# Substitutions in a nanobody designed against a Chloroflexota nucleotidyltransferase domain

The target was a nucleotidyltransferase domain-containing protein from a Chloroflexota bacterium. Its site comprised one face of a helix near the N-terminus, part of a second helix, and loops near both ends of the chain.

Target sequence: MTRLPKLASNERLALNEYLARLRQQFAEKIVHVWLYGSKARGDSGSEADIDLLVVTQADGWEFEKKVNRLAVEIDLAYDVVLSDHLVDIDRFKQMAARHEPLYHSIQREGVDLWTTELQPTT

Starting nanobody (VHH) sequence: EVQLQASGGGLVQAGGSLRLSCAASRSISPDAPNGWYRQAPGKQRELVASIFALGITYYPDSVKGRFAISRDNAENTVYLQMNSLKPEDTAVYYCNTFVDFNRDFWGQGTQVTVSS

Predicted structure:
């Protein structure tokens, strides 16, 4: 069981709303939401981005536009920076096959916020 | 374990109003997202209102301007005010709360029937 990432209060609220909205509106289109980078490692500063890799079933410009708009709304509401990078499942498989640096970072330090049962940090 | 109970449904004439309540069995974080959903026979469950940590709300176009979600943290209760009801709003209404990025808690539903 994976522990919840240790985040500032506003960051936790932002991420929780982002994930809730994805589940409410796009549940069938999302495969994973990986948190990576300093927030996943637990060594971030107060101004660090919340780095997310969103693995999708859907393709298409309209879907990505809606998710990007959501991230912007949340950034403004909670005073955070969500850096959500969307890739479809085929692209994610290619990243694995090619041993791309981002894929390696995800495997080494990433937290899958979509499918993994998480324990509270307190 | 949190248990949710939706109540306040019933029979109402078209154009009328109802207020649904969703009470939690224990205190939940006032910051947790809450949602109301509905399901008519033979149809998929659909979201009709959401409320989030800062009081931000969301409504699909089918109910926007007619439905209003609100939260009373002192009473551990979320409300759905439904105005200008139409026969198409007839459904079982469910509430949920969403915590810790991927944990849902759902209530039992309450029937709303809107007669013409």

All structures and changes in binding described here were computed, and none was measured. Residues are numbered sequentially along each chain, not by an antibody scheme.

In the starting design, the binder's CDR1 and CDR2 loops lay along the target helix from Leu13 to Gln24, while its CDR3 placed Phe98 on that helix and Phe101 between the helix and the terminal loops. Each variant was made from the best design so far, called the parent, and compared with it. All substitutions were in the binder.

1. Phe52→Trp, Ile56→Ala and Phe101→Ile together were predicted to make binding far weaker. In the parent, Phe52 rested on target Glu17 and Arg21, Ile56 made only glancing contact, and Phe101 filled a pocket lined by target Leu4, Leu15, Leu19, Leu113 and Leu118. The variant could not be placed reliably on the target. A smaller, branched isoleucine may have underfilled the pocket, or tryptophan may have crowded the helix.

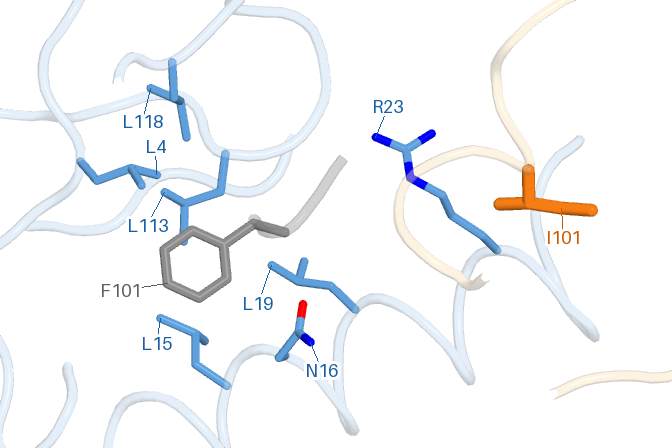
Phe101→Ile overlaid on the parent's pose, with the old side chain gray, the new one orange, and target residues including Leu4, Leu19 and Leu113 blue. In every panel, a dashed line is a polar contact in that particular model; only those that persist from model to model count as bonds in the text.

2. The variant carrying Leu54→Met, Phe98→Ile and Phe101→Glu scored far below the parent. Binder Leu54 had contacted target Ala77 and Tyr78, and binder Phe98 had covered target Asn16, Leu19, Ala20 and Arg23. No dependable complex emerged. Burying glutamate's charge among leucines was a likely penalty, although its effect was not isolated.

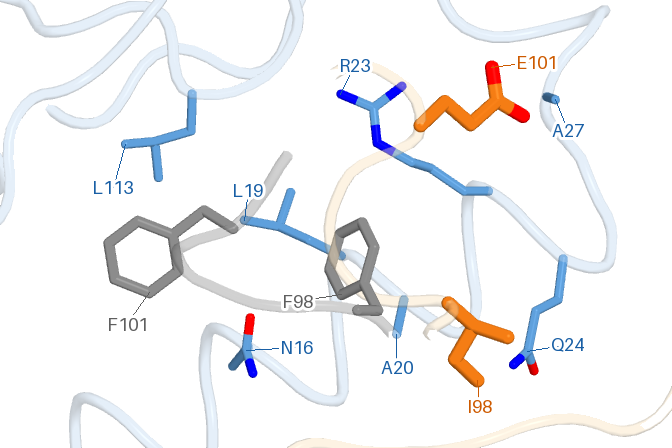
Phe101→Glu and Phe98→Ile overlaid on the parent's pose, near target Asn16, Leu19, Ala20 and Arg23.

3. With Ala53→Met, Tyr58→Lys and Asp100→Leu, the nanobody was much less likely to bind, by the model. The original residues had, respectively, touched target Leu13, grazed Gln25 and leaned on Leu4. Methionine may have been too long for the space beside the helix, but the variant's position was too uncertain to show a cause.

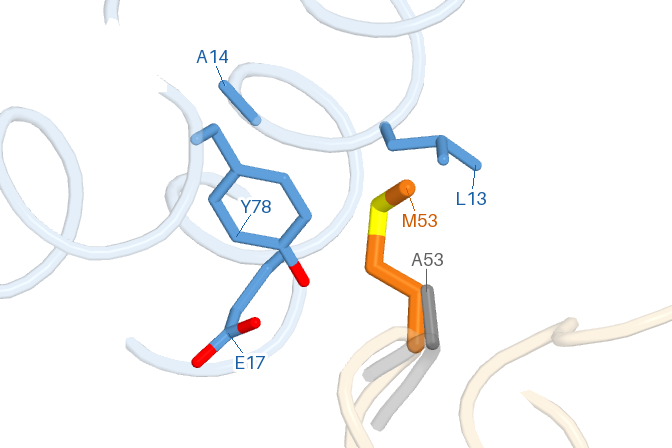
Ala53→Met superimposed on the parent's pose, beside target Leu13, Ala14, Glu17 and Tyr78.

4. Combining Leu54→Met, Val99→Thr and Asp100→Gln was computed to be strongly unfavorable. In the parent, Leu54 met target Ala77 and Tyr78, Val99 brushed target Asn16, and Asp100 met target Leu4. No clear binding mode remained, and these modest contacts did not explain so large a loss.

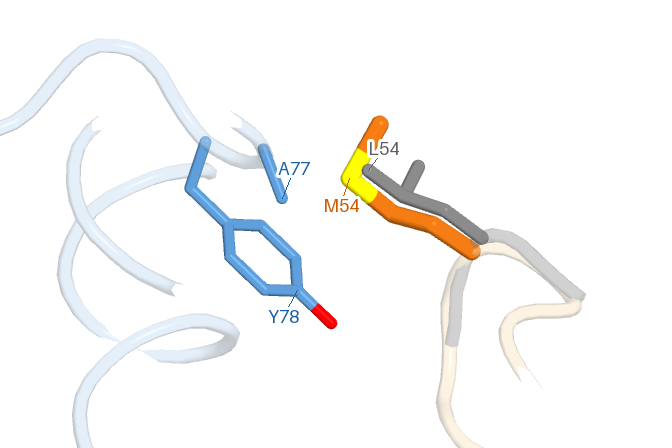
Leu54→Met superimposed on the parent's pose, with target Ala77 and Tyr78.

5. After Tyr58→Leu, Val99→Pro and Phe101→Met, predicted binding was far weaker. Binder Tyr58 and Val99 had hardly touched the target, whereas Phe101 had both filled the pocket and made a backbone hydrogen bond with target Asn16. The variant had no reliable placement. Flexible methionine may have been a poor substitute for a flat ring, and proline, which restricts the backbone, may have distorted CDR3.

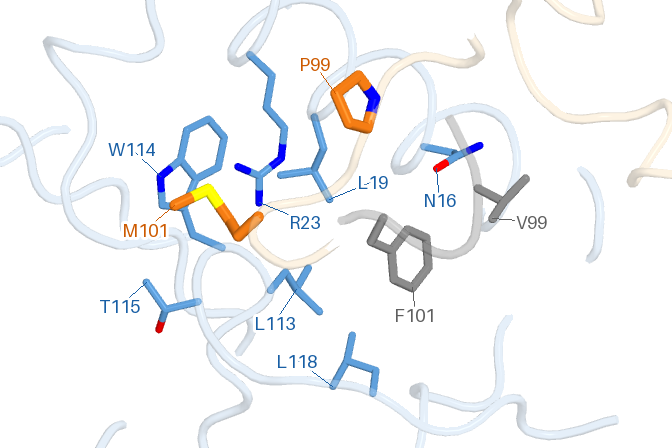
Phe101→Met and Val99→Pro overlaid on the parent's pose, near target Asn16, Leu19, Leu113 and Leu118.

6. Phe98→Tyr, Val99→Ile and Phe101→Leu gave a variant that scored far below the parent. All three positions had lain near target Asn16, and no new contacts could be assigned with confidence. Every replacement of binder Phe101 had now accompanied a large loss, suggesting that hydrophobicity alone did not satisfy the pocket, though other substitutions were always present.

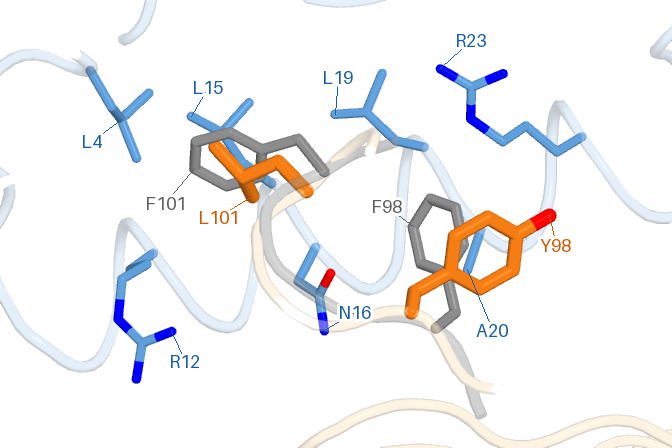
Phe101→Leu and Phe98→Tyr among target residues including Leu15, Asn16, Leu19 and Arg23.

7. A variant with Pro33→Val, Ile56→Thr and Phe98→Tyr was predicted to bind more tightly, and it became the parent. Binder Tyr98 kept the old ring's packing and added a hydrogen bond to target Arg23 and a backbone hydrogen bond to target Asn16, which also gained one from the backbone of binder Asp100. Binder Val33 retained contact with target Ala20 but not Asn16, and binder Thr56 stayed peripheral. The added hydrogen bonds plausibly helped, but no single substitution could be credited.

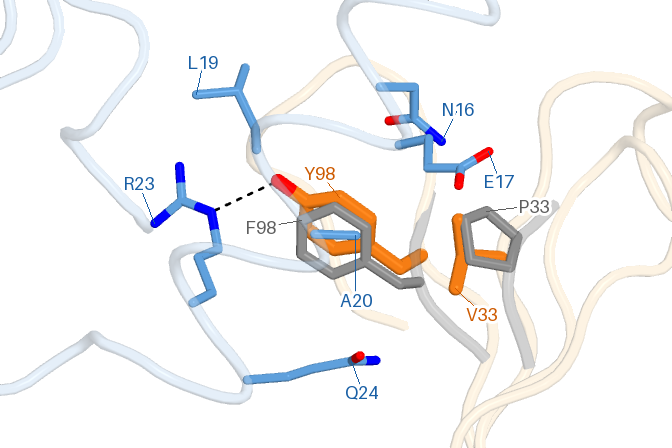
Phe98→Tyr and Pro33→Val with target residues including Asn16, Ala20 and Arg23.

8. Asp31→Asn, Leu54→Ile and Asp104→Pro were jointly computed to be highly unfavorable. The parent's Asp31 formed a salt bridge with target Arg12, which neutral asparagine lost while keeping its other contacts. Binder Ile54 reached target Tyr78 but no longer Ala77, and binder Tyr98 lost its hydrogen bond to target Arg23. Position 104 made no stable contact either way, though proline may have altered the loop. A new salt bridge from binder Asp100 to target Arg12 apparently did not compensate.

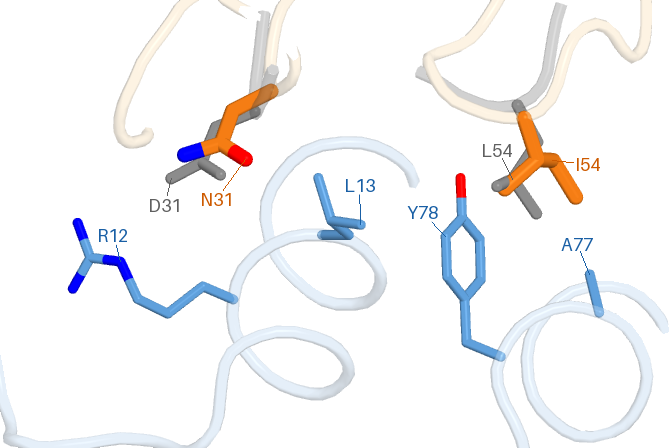
Asp31→Asn and Leu54→Ile with target Arg12, Leu13, Ala77 and Tyr78.

9. With Asp100→Leu, Arg103→Lys and Asp104→Glu, the nanobody was predicted to bind more weakly. Binder Leu100 lay against target Arg12, Leu15 and Asn16 instead of Leu4, and binder Lys103 reached target Glu117, while position 104 stayed clear. However, binder Phe101 lost contact with target Arg12 and Leu15, and Tyr98 lost its backbone bond to target Asn16. The new leucine may have competed with the neighboring phenylalanine for the same surface.

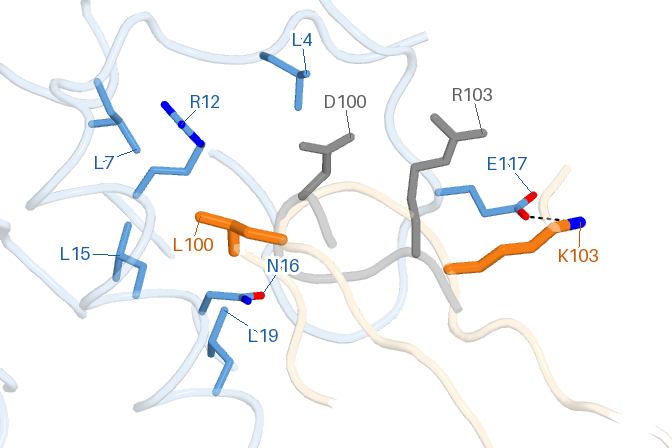
Asp100→Leu and Arg103→Lys with target residues including Arg12, Leu15, Asn16 and Glu117.

10. Phe52→Gly alone scored above the parent and was carried forward. The ring had rested on target Glu17 and Arg21, whereas glycine scarcely touched the target. Binder Val33, Ala53 and Tyr58 gained packing against target Glu17, Leu13 and Arg21, respectively, although binder Leu54 and Tyr98 gave up some contacts. Removing a bulky hydrophobic group from between charged residues probably let its neighbors settle against the helix.

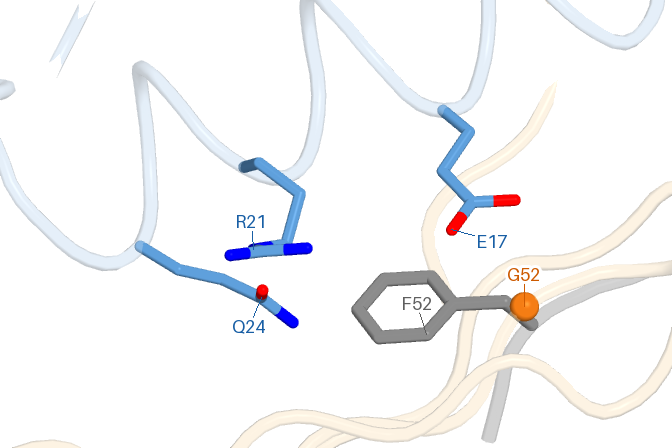
Phe52→Gly opposite target Glu17, Arg21 and Gln24.

11. Tyr58→Phe left predicted binding about the same, and the parent was retained. The ring still lay against target Arg21 and Gln25, but the hydrogen bond to Gln25 disappeared, as did the contact between binder Arg103 and target Pro120. The hydroxyl therefore appeared to contribute little.

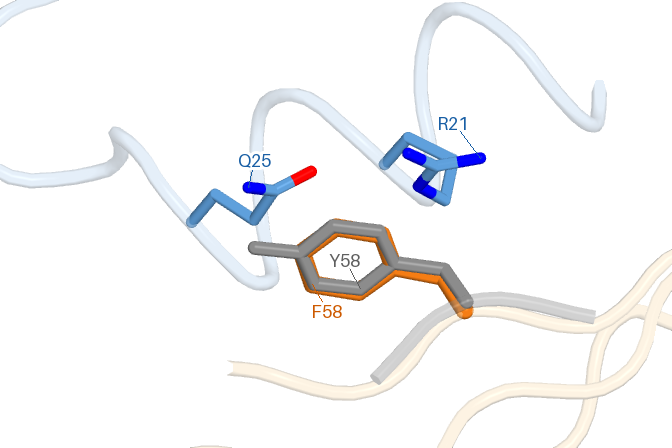
Tyr58→Phe beside target Arg21 and Gln25.

12. Asn34→Arg, Tyr98→Val and Asn102→Thr made the nanobody far less likely to bind, by the model. Binder Tyr98 had spanned target Ala20, Arg23 and Gln24, but valine reached only Ala20. Binder Thr102 touched target Arg23 and lacked asparagine's hydrogen bond to the backbone of target Thr116, while position 34 remained marginal. The backbone bond from binder Asp100 to target Asn16 also vanished, consistent with a general loosening of CDR3.

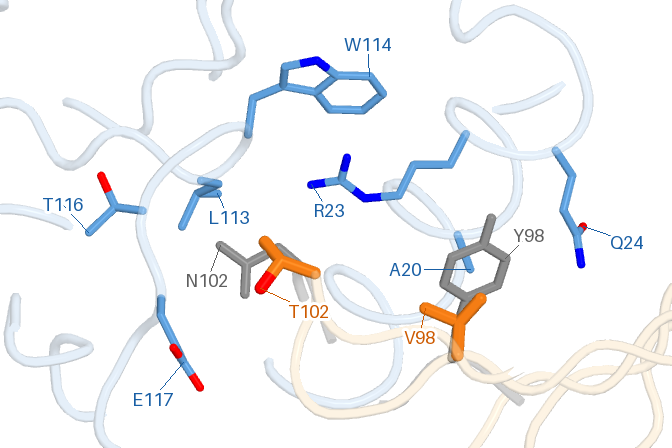
Asn102→Thr and Tyr98→Val with target residues including Ala20, Arg23, Gln24 and Thr116.

13. The combination of Ser50→Thr, Thr56→Ile and Tyr58→Lys scored roughly level with the parent and was not kept. Binder Thr50 preserved the hydrogen bond to target Gln24, whereas binder Ile56 lost the one that threonine made to target Glu17. Binder Lys58 formed a salt bridge with target Glu73 but sat near the like charge of target Arg21. These gains and losses may have cancelled.

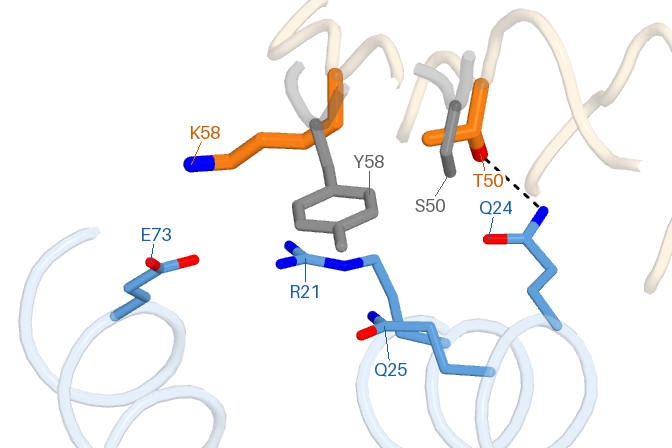
Tyr58→Lys and Ser50→Thr with target Arg21, Gln24, Gln25 and Glu73.

14. Arg103→Asn by itself was computed to be strongly unfavorable. The arginine had lain against target Pro120, and the variant yielded no trustworthy complex. That contact did not explain the result, since variant 11 had lost it at no evident cost. The side chain's length or charge may instead have supported the conformation of CDR3.

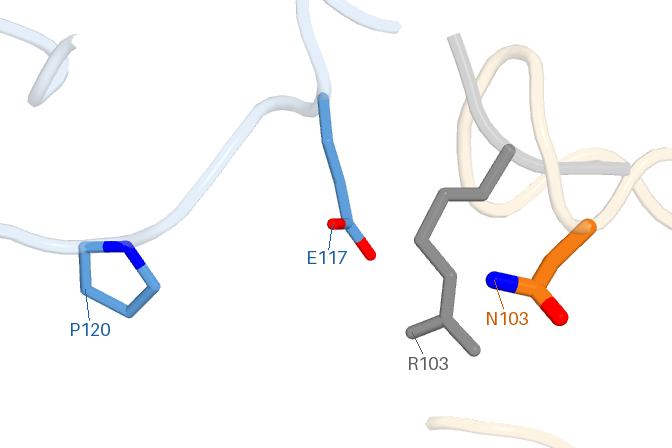
Arg103→Asn near target Glu117 and Pro120.

15. With Tyr58→Asp, predicted binding was essentially unchanged, so the parent stood. Aspartate only grazed target Arg21 and Gln25, forming no salt bridge despite its charge. Elsewhere, binder Leu54 regained target Ala77, while binder Ala53 and Arg103 lost their packing. Even the ring at position 58 thus seemed dispensable.

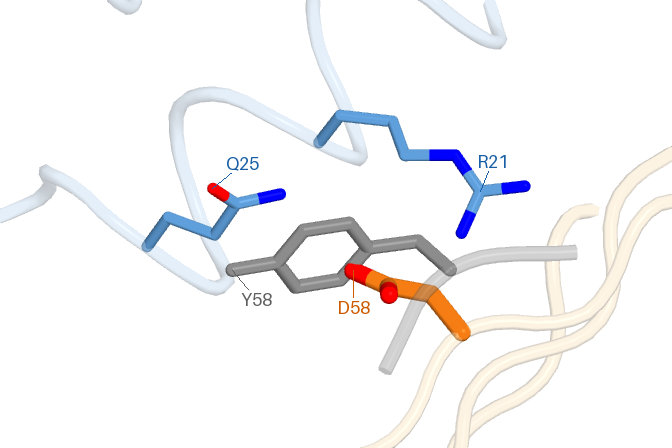
Tyr58→Asp beside target Arg21 and Gln25.

16. The Gly52→Leu variant was predicted to bind far more weakly. Glycine had made only faint contact with target Glu17 and Tyr78, and with leucine no convincing complex formed. Together with variant 10, this suggested that the close approach to the helix left little room for a bulky side chain.

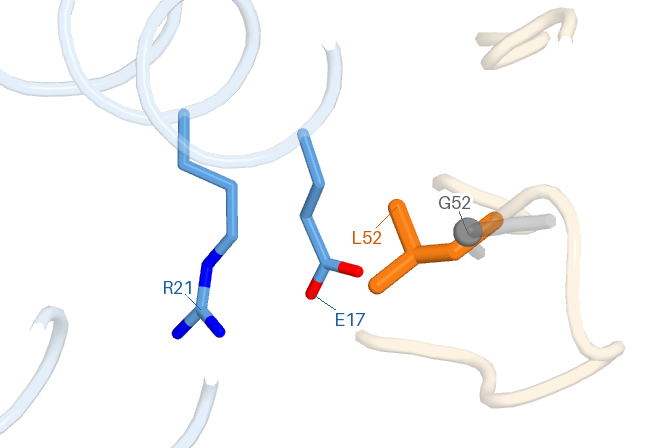
Gly52→Leu opposite target Glu17 and Arg21.

17. Val33→Pro, Asp100→Gly and Arg103→Ser together scored far below the parent. Binder Val33 had contacted target Glu17 and Ala20, binder Asp100 had hydrogen-bonded to target Asn16 and Thr121, and binder Arg103 had touched target Pro120. The variant's placement was unresolved. Given variant 14, losing the arginine may have sufficed, although glycine could also have made CDR3 too flexible.

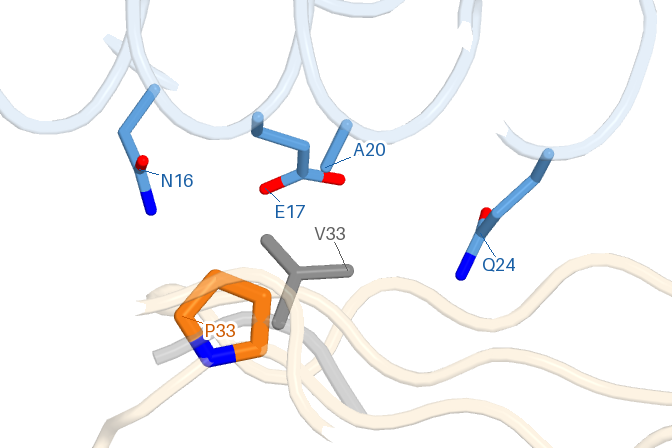
Val33→Pro overlaid on the parent's pose, with target Asn16, Glu17, Ala20 and Gln24.

The best design was variant 10, which carried Pro33→Val, Phe52→Gly, Ile56→Thr and Phe98→Tyr. Its predicted binding was far stronger than that of the starting design, and its interface was modelled with moderate confidence.

Final sequence: EVQLQASGGGLVQAGGSLRLSCAASRSISPDAVNGWYRQAPGKQRELVASIGALGTTYYPDSVKGRFAISRDNAENTVYLQMNSLKPEDTAVYYCNTYVDFNRDFWGQGTQVTVSS

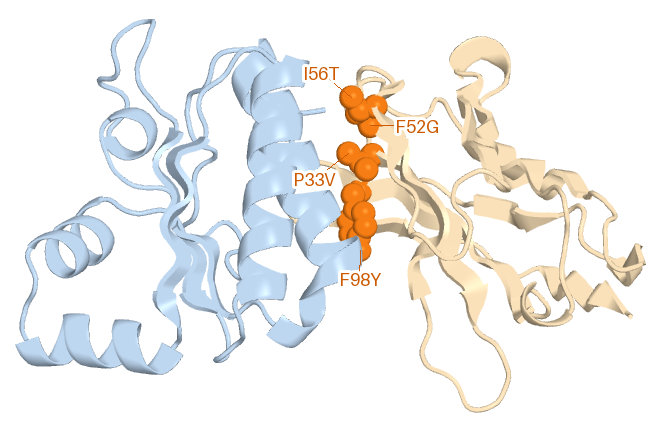
The final complex, with the target pale blue, the binder pale orange, and side chains that differ from the start shown as orange spheres.

Overall, the predictions favored a binder anchored through CDR3, with Phe101 in the target's leucine-lined pocket and an aromatic Tyr98 across target Ala20, Arg23 and Gln24. Polar residues surrounded this core: binder Asp31 paired with target Arg12, Ser50 with target Gln24, Asp100 with target Asn16 and Thr121, and Asn102 with the backbone of target Thr116. Binder Val33 and Thr56 met target Glu17, and binder Ala53 and Leu54 made hydrophobic contacts with target Leu13 and Tyr78. These preferences rested on modelled contacts and combined substitutions.

Single substitutions gave firmer evidence, favoring glycine at binder position 52 and arginine over asparagine at 103, while position 58 accepted tyrosine, phenylalanine or aspartate about equally. The predictions argued against bulk at position 52 and, less directly, against removing the rings at 98 and 101 or the acidic side chains at 31 and 100.